# Editing an antibody Fv against an actinomycete phosphopantetheine-binding protein

Target, a phosphopantetheine-binding protein from Actinomycetes (possibly one domain of it): MSVDVFAFLVDALKSMNYDTSSVTRETALGANGLELESLAVAEVSIQVEDAYGVRFDEDEAERLAMMTVGDLADEITARMGQK

Starting Fv (each chain numbered sequentially; H: marks heavy, L: light, and target residues take no prefix): VH: EVQLVESGGGLVQPGGSLRLSCAASGFIFIIHEMNWVRQAPGKGLEWVGEIERRSRTYTTHYAESVKGRFTISRDDSKNSLYLQMNSLKTEDTAVYYCARGKIYALFISPEVLSPAPWGQGTTVTVSS VL: DIVMTQTPLSLSVTPGQPASISCKSSQSLLSKYGINKLNWVLQKPGQSPQRLIYEASRRDSGVPDRFSGSGSGTDFTLKISRVEAEDVGVYYCMQSLEPWTFGQGTKLEIK

Predicted complex (target, then binder):
Amino acid sequence: MSVDVFAFLVDALKSMNYDTSSVTRETALGANGLELESLAVAEVSIQVEDAYGVRFDEDEAERLAMMTVGDLADEITARMGQK
Amino acid sequence: EVQLVESGGGLVQPGGSLRLSCAASGFIFIIHEMNWVRQAPGKGLEWVGEIERRSRTYTTHYAESVKGRFTISRDDSKNSLYLQMNSLKTEDTAVYYCARGKIYALFISPEVLSPAPWGQGTTVTVSS
Amino acid sequence: DIVMTQTPLSLSVTPGQPASISCKSSQSLLSKYGINKLNWVLQKPGQSPQRLIYEASRRDSGVPDRFSGSGSGTDFTLKISRVEAEDVGVYYCMQSLEPWTFGQGTKLEIK
Repeated sequence: MSVDVFAFLVDALKSMNYDTSSVTRETALGANGLELESLAVAEVSIQVEDAYGVRFDEDEAERLAMMTVGDLADEITARMGQK
Repeated sequence: EVQLVESGGGLVQPGGSLRLSCAASGFIFIIHEMNWVRQAPGKGLEWVGEIERRSRTYTTHYAESVKGRFTISRDDSKNSLYLQMNSLKTEDTAVYYCARGKIYALFISPEVLSPAPWGQGTTVTVSS
Repeated sequence: DIVMTQTPLSLSVTPGQPASISCKSSQSLLSKYGINKLNWVLQKPGQSPQRLIYEASRRDSGVPDRFSGSGSGTDFTLKISRVEAEDVGVYYCMQSLEPWTFGQGTKLEIK
């Protein structure tokens, strides 16, 4: 079964009491966007690793911070297909 | 403020045991690897071992000099790191530091990455 | 294990003069993401170690800009443009690409 990664990310944010009613694929993750708290970032990271086996290294933090929610969903999807 | 505070050091005879603790505050403990580092009197820094985060099943790694004698554990609910030292030798005499290690996190702003602090250290003396 | 070799092991510097410390690793410290996992740590007299530089060249918060790190791969340098009395202590390079290993340390003294 395929899983919509964007929907997964929105559900994770919603479960942490973020207002997701205006979240789209173009919504920025960092400044001028969601501006997630450190605890939320940690929880989303754990959920992504548990669900998809995808891990992000600390060396990637600056690049990932520049992404939209859609960009992140596409990145996770791309890494799911790699061995 | 990020803080690491070691405790549990003391004087022990060769063959004895000690348990060191490290209390962490001011950062998200559960997403960091944690390390122990030691410094024998008048010597340089030596890595002792590490423990990975929960999602890596708390896997541990040790320096060859302590493997089989030392055990690292952590309690994420107490933000605490531990070092169980058994079969102590005189060459284990040192100041022991805990130190925050590698973070594994999604889309963390560089500004939320704290400096990697070291604790103040706790002294272990192994002598007859 | 990655071996870290520092030179010199001791420096005696007149206040206001520059200082330079070299660190060489037995293998590349460049991660697969293009980041040099080389750190500089200072241990001031009677104190615990504290990080000065990470990723070879990035200063930690509160570190004066007279400290600069450079280098890539296997060859790294820490420079202090004008040494001050508060800079005394032992400087260690360390790699964080694998289980940590440290250089021997460089003791900086004021003469």

All structures and binding effects here are computed rather than measured, and may be mistaken.

## Step 1: H:K102R/H:I103L

The H:K102R/H:I103L variant is predicted to keep the affinity of the starting design. In CDR-H3, arginine still rests against target E58 but lacks the lysine's salt bridge to D57. Leucine reproduces the isoleucine's packing and backbone hydrogen bond with E58. The starting design remains the incumbent.

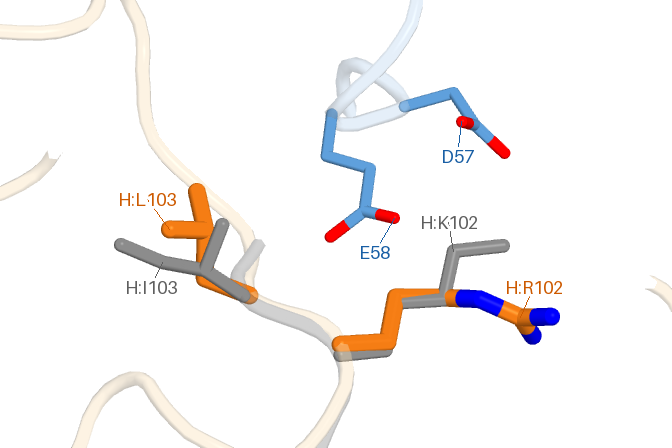
H:K102R/H:I103L beside target D57 and E58, with old side chains gray, new ones orange and target residues blue. Each close-up shows one of several predicted models, with close polar atoms joined by dashes; the text goes by what most predictions agree on, which may be fewer bonds.

## Step 2: H:A105Q

If we introduce H:A105Q, we expect steady binding. This CDR-H3 alanine only grazes target V41, S45 and F56. Glutamine reaches far enough to lie against V41, but a polar amide probably gains little on a valine. The edit is dropped.

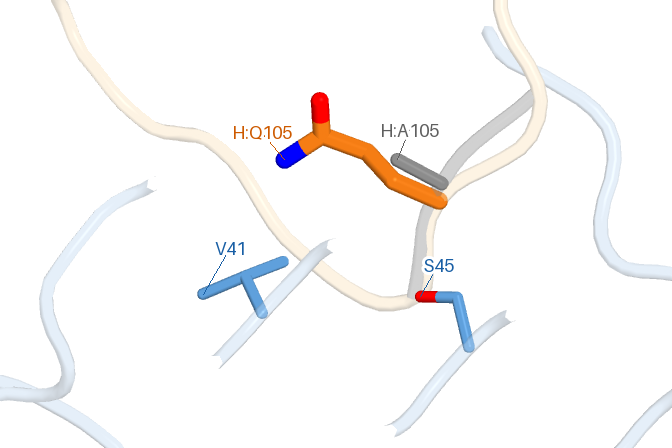
H:A105Q near target V41 and S45.

## Step 3: H:A105M/L:I35V

The predicted verdict on H:A105M/L:I35V is improved binding. Methionine covers the helical target residues V41 and A42, a patch that alanine hardly reaches. In CDR-L1, valine keeps the isoleucine's contact with target D59. The added nonpolar surface at H:105 is the likelier cause, which would fit glutamine's lack of effect, but neither edit is tested alone. Both enter the incumbent.

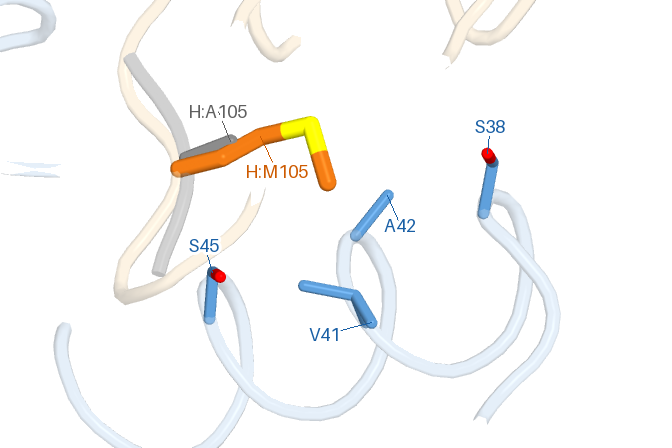
H:A105M with target S38, V41, A42 and S45.

## Step 4: H:R53Y

H:R53Y is evaluated for its effect on binding, and the computed call is favorable. The CDR-H2 arginine forms a salt bridge with target E49 but also sits near the positive R55. Tyrosine hydrogen-bonds to E49 and lies against R55, so it plausibly removes a repulsion while keeping a polar link. H:F107 loses contact with target L36. The edit is carried forward.

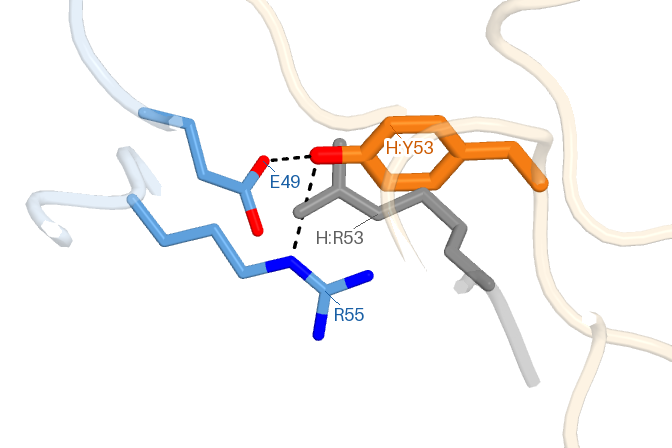
H:R53Y with target E49 and R55.

## Step 5: L:Y33E

The L:Y33E substitution reduces predicted affinity. The CDR-L1 tyrosine spreads over the acidic target residues D57, D59 and E60. Glutamate gives up D57 and brings a negative charge close to E60. These costs seem to outweigh its new salt bridge with R63 and the return of H:F107 to L36. The incumbent keeps tyrosine.

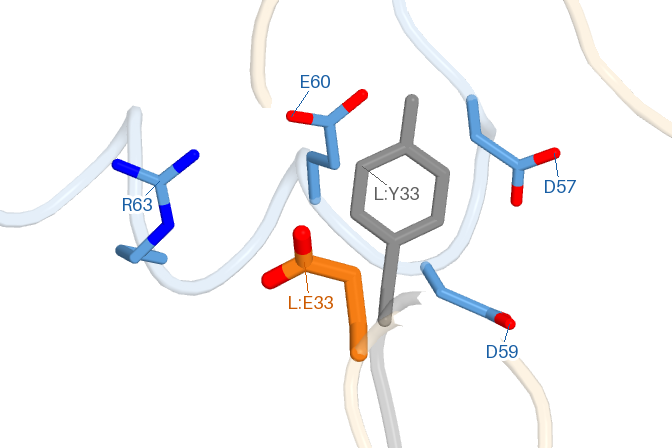
L:Y33E among target D57, D59, E60 and R63.

## Step 6: H:R56G/L:K37R

Modelled affinity after H:R56G/L:K37R: reduced. In CDR-H2, glycine removes both the arginine's repulsion with target R55 and its packing there, and only brushes D50. H:R54 now lies against R55, bringing the like charge back, and H:Y53 loses its hydrogen bond to E49. In CDR-L1, arginine preserves the salt bridges to E58 and D59, with packing shifted from D59 to E58. A disturbed CDR-H2 looks the likelier cause, though the pair cannot be separated. Neither edit is kept.

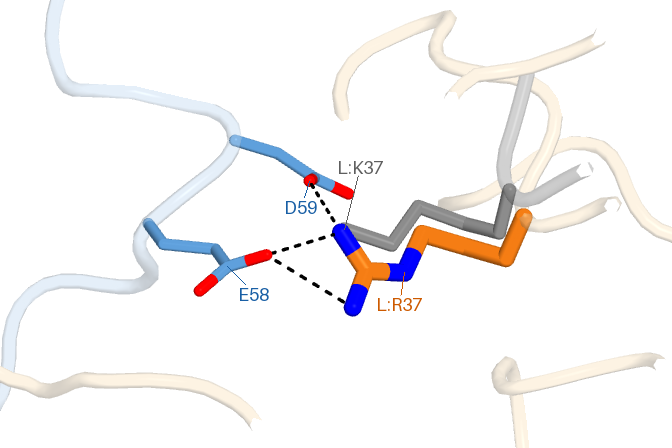
L:K37R beside target E58 and D59.

## Step 7: H:Y53L/H:I108P

The H:Y53L/H:I108P variant is expected to match the incumbent's affinity. Leucine loses the hydrogen bond to target E49 and scarcely meets R55. In CDR-H3, proline retains the contact with A61 but not E58. Unless the edits offset each other, this suggests that step 4 owes more to removing arginine than to tyrosine's own contacts. The incumbent stands.

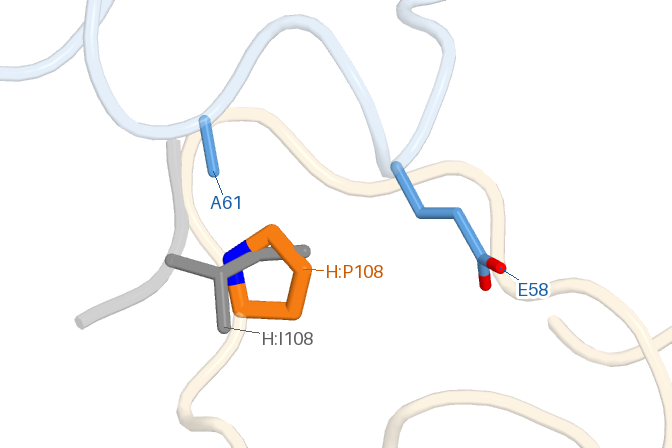
H:I108P near target E58 and A61.

## Step 8: H:E33K/H:P115S

With H:E33K/H:P115S introduced, the prediction is tighter binding. Neither H:33 in CDR-H1 nor H:115 in CDR-H3 holds a lasting contact with the target, before or after. Elsewhere, main-chain hydrogen bonds appear between H:I103 and target E58 and between H:M105 and F56, while H:L106 stops packing against V44 and S45. An indirect change in how CDR-H3 sits is possible, but the contacts do not show which edit matters. Both join the incumbent.

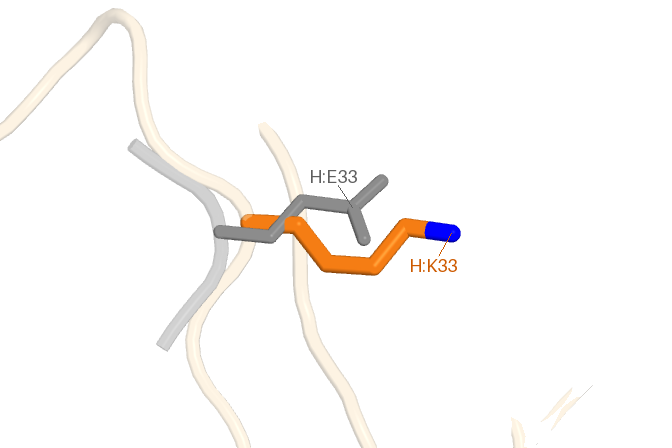
H:E33K, with no target residue near enough to draw.

## Step 9: H:I103K/L:R58N

The computed verdict on H:I103K/L:R58N is reduced binding. Lysine keeps a backbone hydrogen bond to target E58 but loses the isoleucine's packing and main-chain pairing with it. In CDR-L2, asparagine forfeits the salt bridge to E62. Either loss could be responsible, and a new hydrogen bond from H:S109 to S38 apparently falls short of compensating. The pair is set aside.

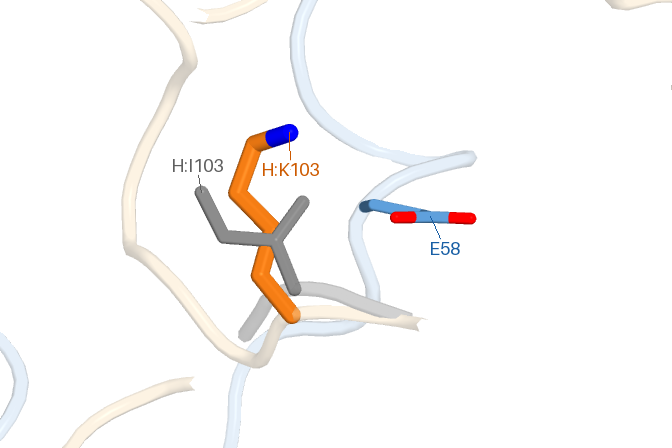
H:I103K beside target E58.

## Step 10: H:I103R/H:Y104D

On evaluation of H:I103R/H:Y104D, the predicted effect on binding is strongly unfavorable. Arginine loses the same E58 contacts as lysine. Next door in CDR-H3, tyrosine lies against target R55 and D57. Aspartate instead forms a salt bridge with R55 but sits close to the negative E49 and D57. Lost packing and repulsion may both contribute, although H:L106 regains V44. The incumbent is unchanged.

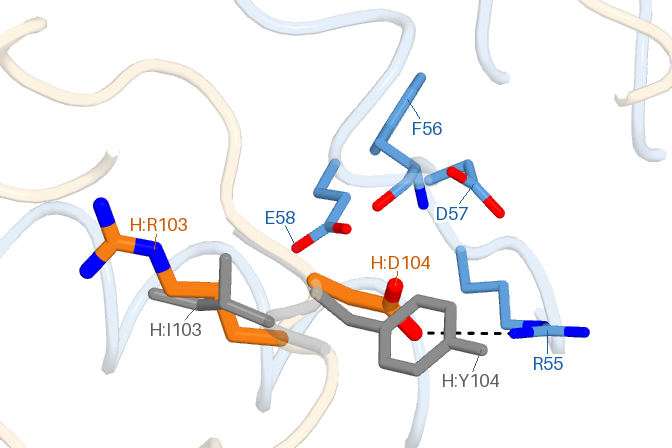
H:I103R/H:Y104D with target R55, F56, D57 and E58.

## Step 11: H:I28N

The H:I28N substitution is predicted to lower affinity. This CDR-H1 isoleucine covers the helical target residues S38, L39 and A42, whereas asparagine holds only A42. H:M105 also loses S38, while H:L106 recovers V44 and S45. The largely nonpolar patch seems to prefer a hydrocarbon side chain to an amide. Isoleucine stays.

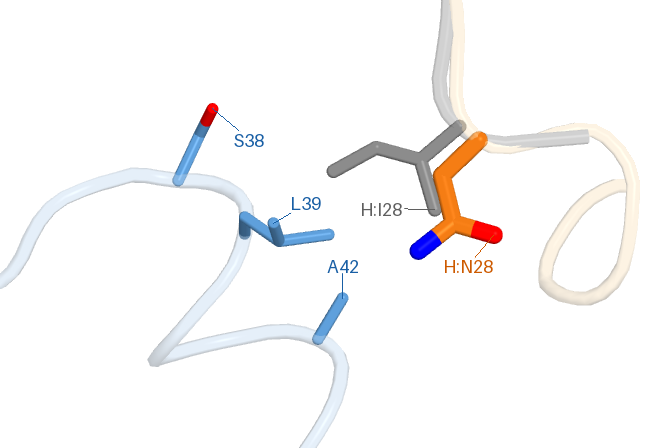
H:I28N with target S38, L39 and A42.

## Step 12: H:I103E

Predicted affinity after H:I103E: sharply reduced. Glutamate keeps a backbone hydrogen bond to target E58 but loses the packing and main-chain pairing there. H:M105 loses S38 and its own pairing with F56, though H:Y53 gains contact with R55 and H:L106 with S45. Charges of both signs have now accompanied losses at H:103, while leucine is tolerated. A nonpolar residue may therefore help seat the loop, with an acid especially ill suited to this acidic neighborhood. The edit is discarded.

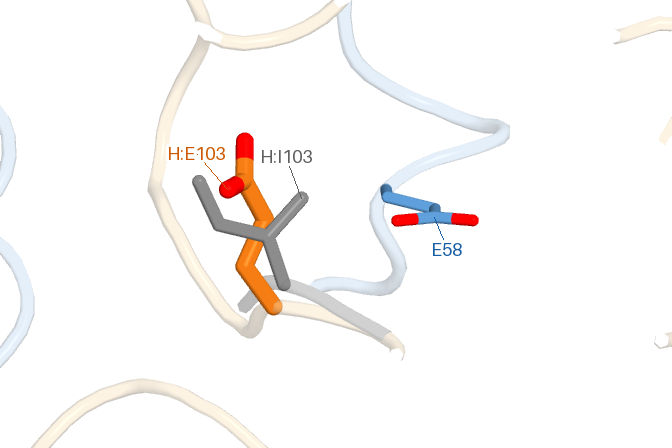
H:I103E beside target E58.

## Step 13: H:I30L/H:S55Y

If we introduce H:I30L/H:S55Y, we expect looser binding. In CDR-H1, leucine meets target I46 as isoleucine does. In CDR-H2, tyrosine keeps the backbone hydrogen bond and packing with E49, loses the serine's side-chain hydrogen bond, and extends to G53. The main-chain pairings of H:I103 with E58 and H:M105 with F56 disappear. The bulky ring may shift the Fv on the target, although leucine could share the blame. Neither edit is retained.

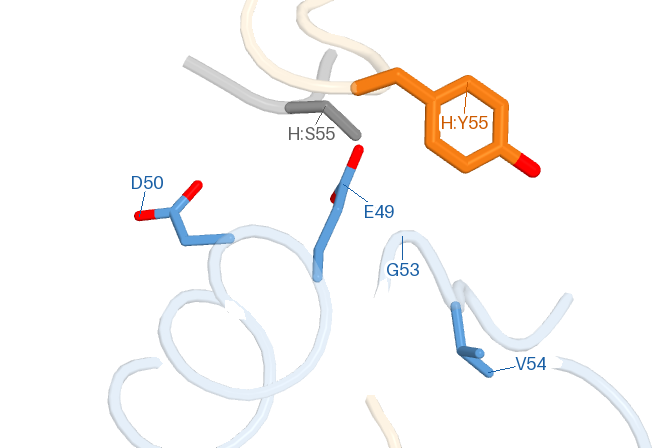
H:S55Y near target E49, D50, G53 and V54.

## Step 14: H:I31V/H:S55A

The modelled verdict on H:I31V/H:S55A is improved binding. Valine in CDR-H1 keeps the contacts with target A42 and I46. Alanine retains the backbone hydrogen bond and packing with E49, so the serine hydroxyl appears dispensable. H:I103 no longer packs against E58. These contacts do not explain the gain, though smaller side chains might allow an easier fit. Both edits pass into the incumbent.

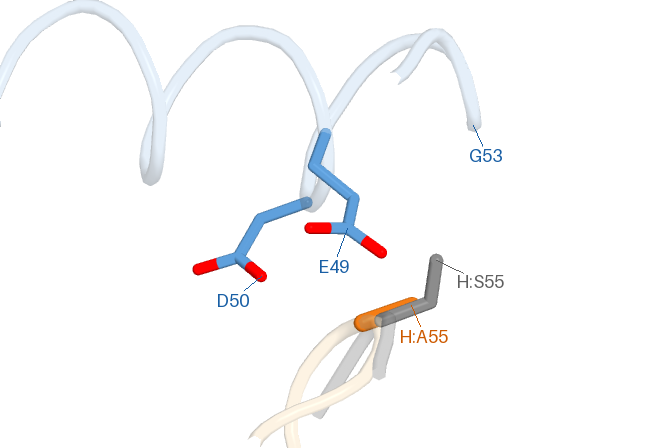
H:S55A near target E49, D50 and G53.

## Step 15: H:Y104D

H:Y104D is evaluated alone, and the computed call on binding is strongly unfavorable. The ring's contact with target R55 is lost, and aspartate lies against F56, close to the negative D57. In CDR-H2, H:E52 loses its salt bridge to R55 and H:Y53 its hydrogen bonds to D50 and R55. H:R54 gains a salt bridge with D50, while H:R56 comes against the like-charged R55. The tyrosine seems to support the network around R55, and its replacement could account for much of step 10. The incumbent keeps it.

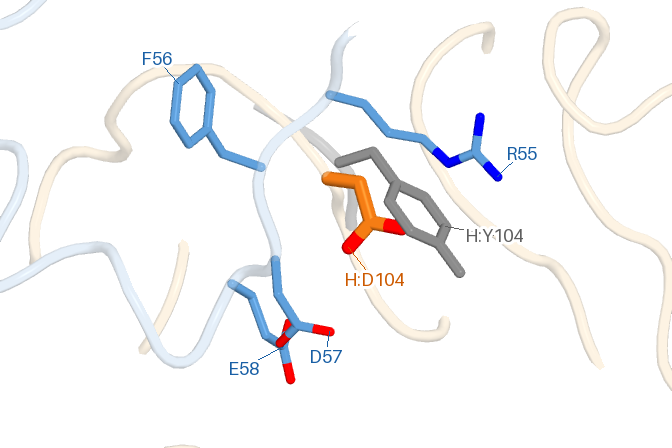
H:Y104D with target R55, F56, D57 and E58.

## The resulting design

The best design carries H:I31V/H:E33K/H:R53Y/H:S55A/H:A105M/H:P115S/L:I35V. It is predicted to bind far better than the start, and its interface is modelled with confidence.

Final sequence: VH: EVQLVESGGGLVQPGGSLRLSCAASGFIFIVHKMNWVRQAPGKGLEWVGEIEYRARTYTTHYAESVKGRFTISRDDSKNSLYLQMNSLKTEDTAVYYCARGKIYMLFISPEVLSSAPWGQGTTVTVSS VL: DIVMTQTPLSLSVTPGQPASISCKSSQSLLSKYGVNKLNWVLQKPGQSPQRLIYEASRRDSGVPDRFSGSGSGTDFTLKISRVEAEDVGVYYCMQSLEPWTFGQGTKLEIK

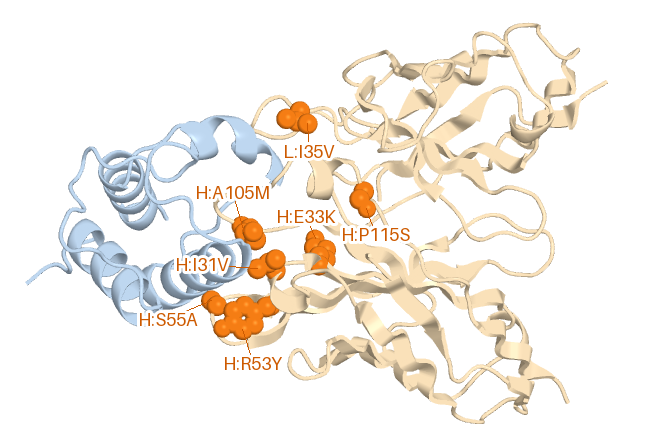
The whole final complex, with the target pale blue, the binder pale orange and side chains that differ from the start as orange spheres.

## What this target wants

The predictions favor nonpolar side chains over the target's helical surface from S38 to I46, supplied by H:I28, H:I30, H:V31 and H:M105. An amide does worse at H:28 and adds nothing over alanine at H:105. H:L106 and H:F107, never edited, cover further hydrophobic target residues, including L29, F56, L64 and L72.

Along target R55 to E58, the predictions favor backbone hydrogen bonds from CDR-H3, an aliphatic residue at H:103 and tyrosine at H:104. Charge at these positions is the main thing to avoid: an acid at either is enough for a large predicted loss. In CDR-H2, an uncharged H:53 is preferred, and paired edits tentatively support a small H:55 and keeping H:R56.

In the favored design, the acidic target stretch from D57 to E60 meets the positive H:K102 and L:K37 and the ring of L:Y33, where glutamate is best avoided. Positions outside the contact surface also deserve attention, since H:E33K/H:P115S together improve predicted binding with no steady contact of their own.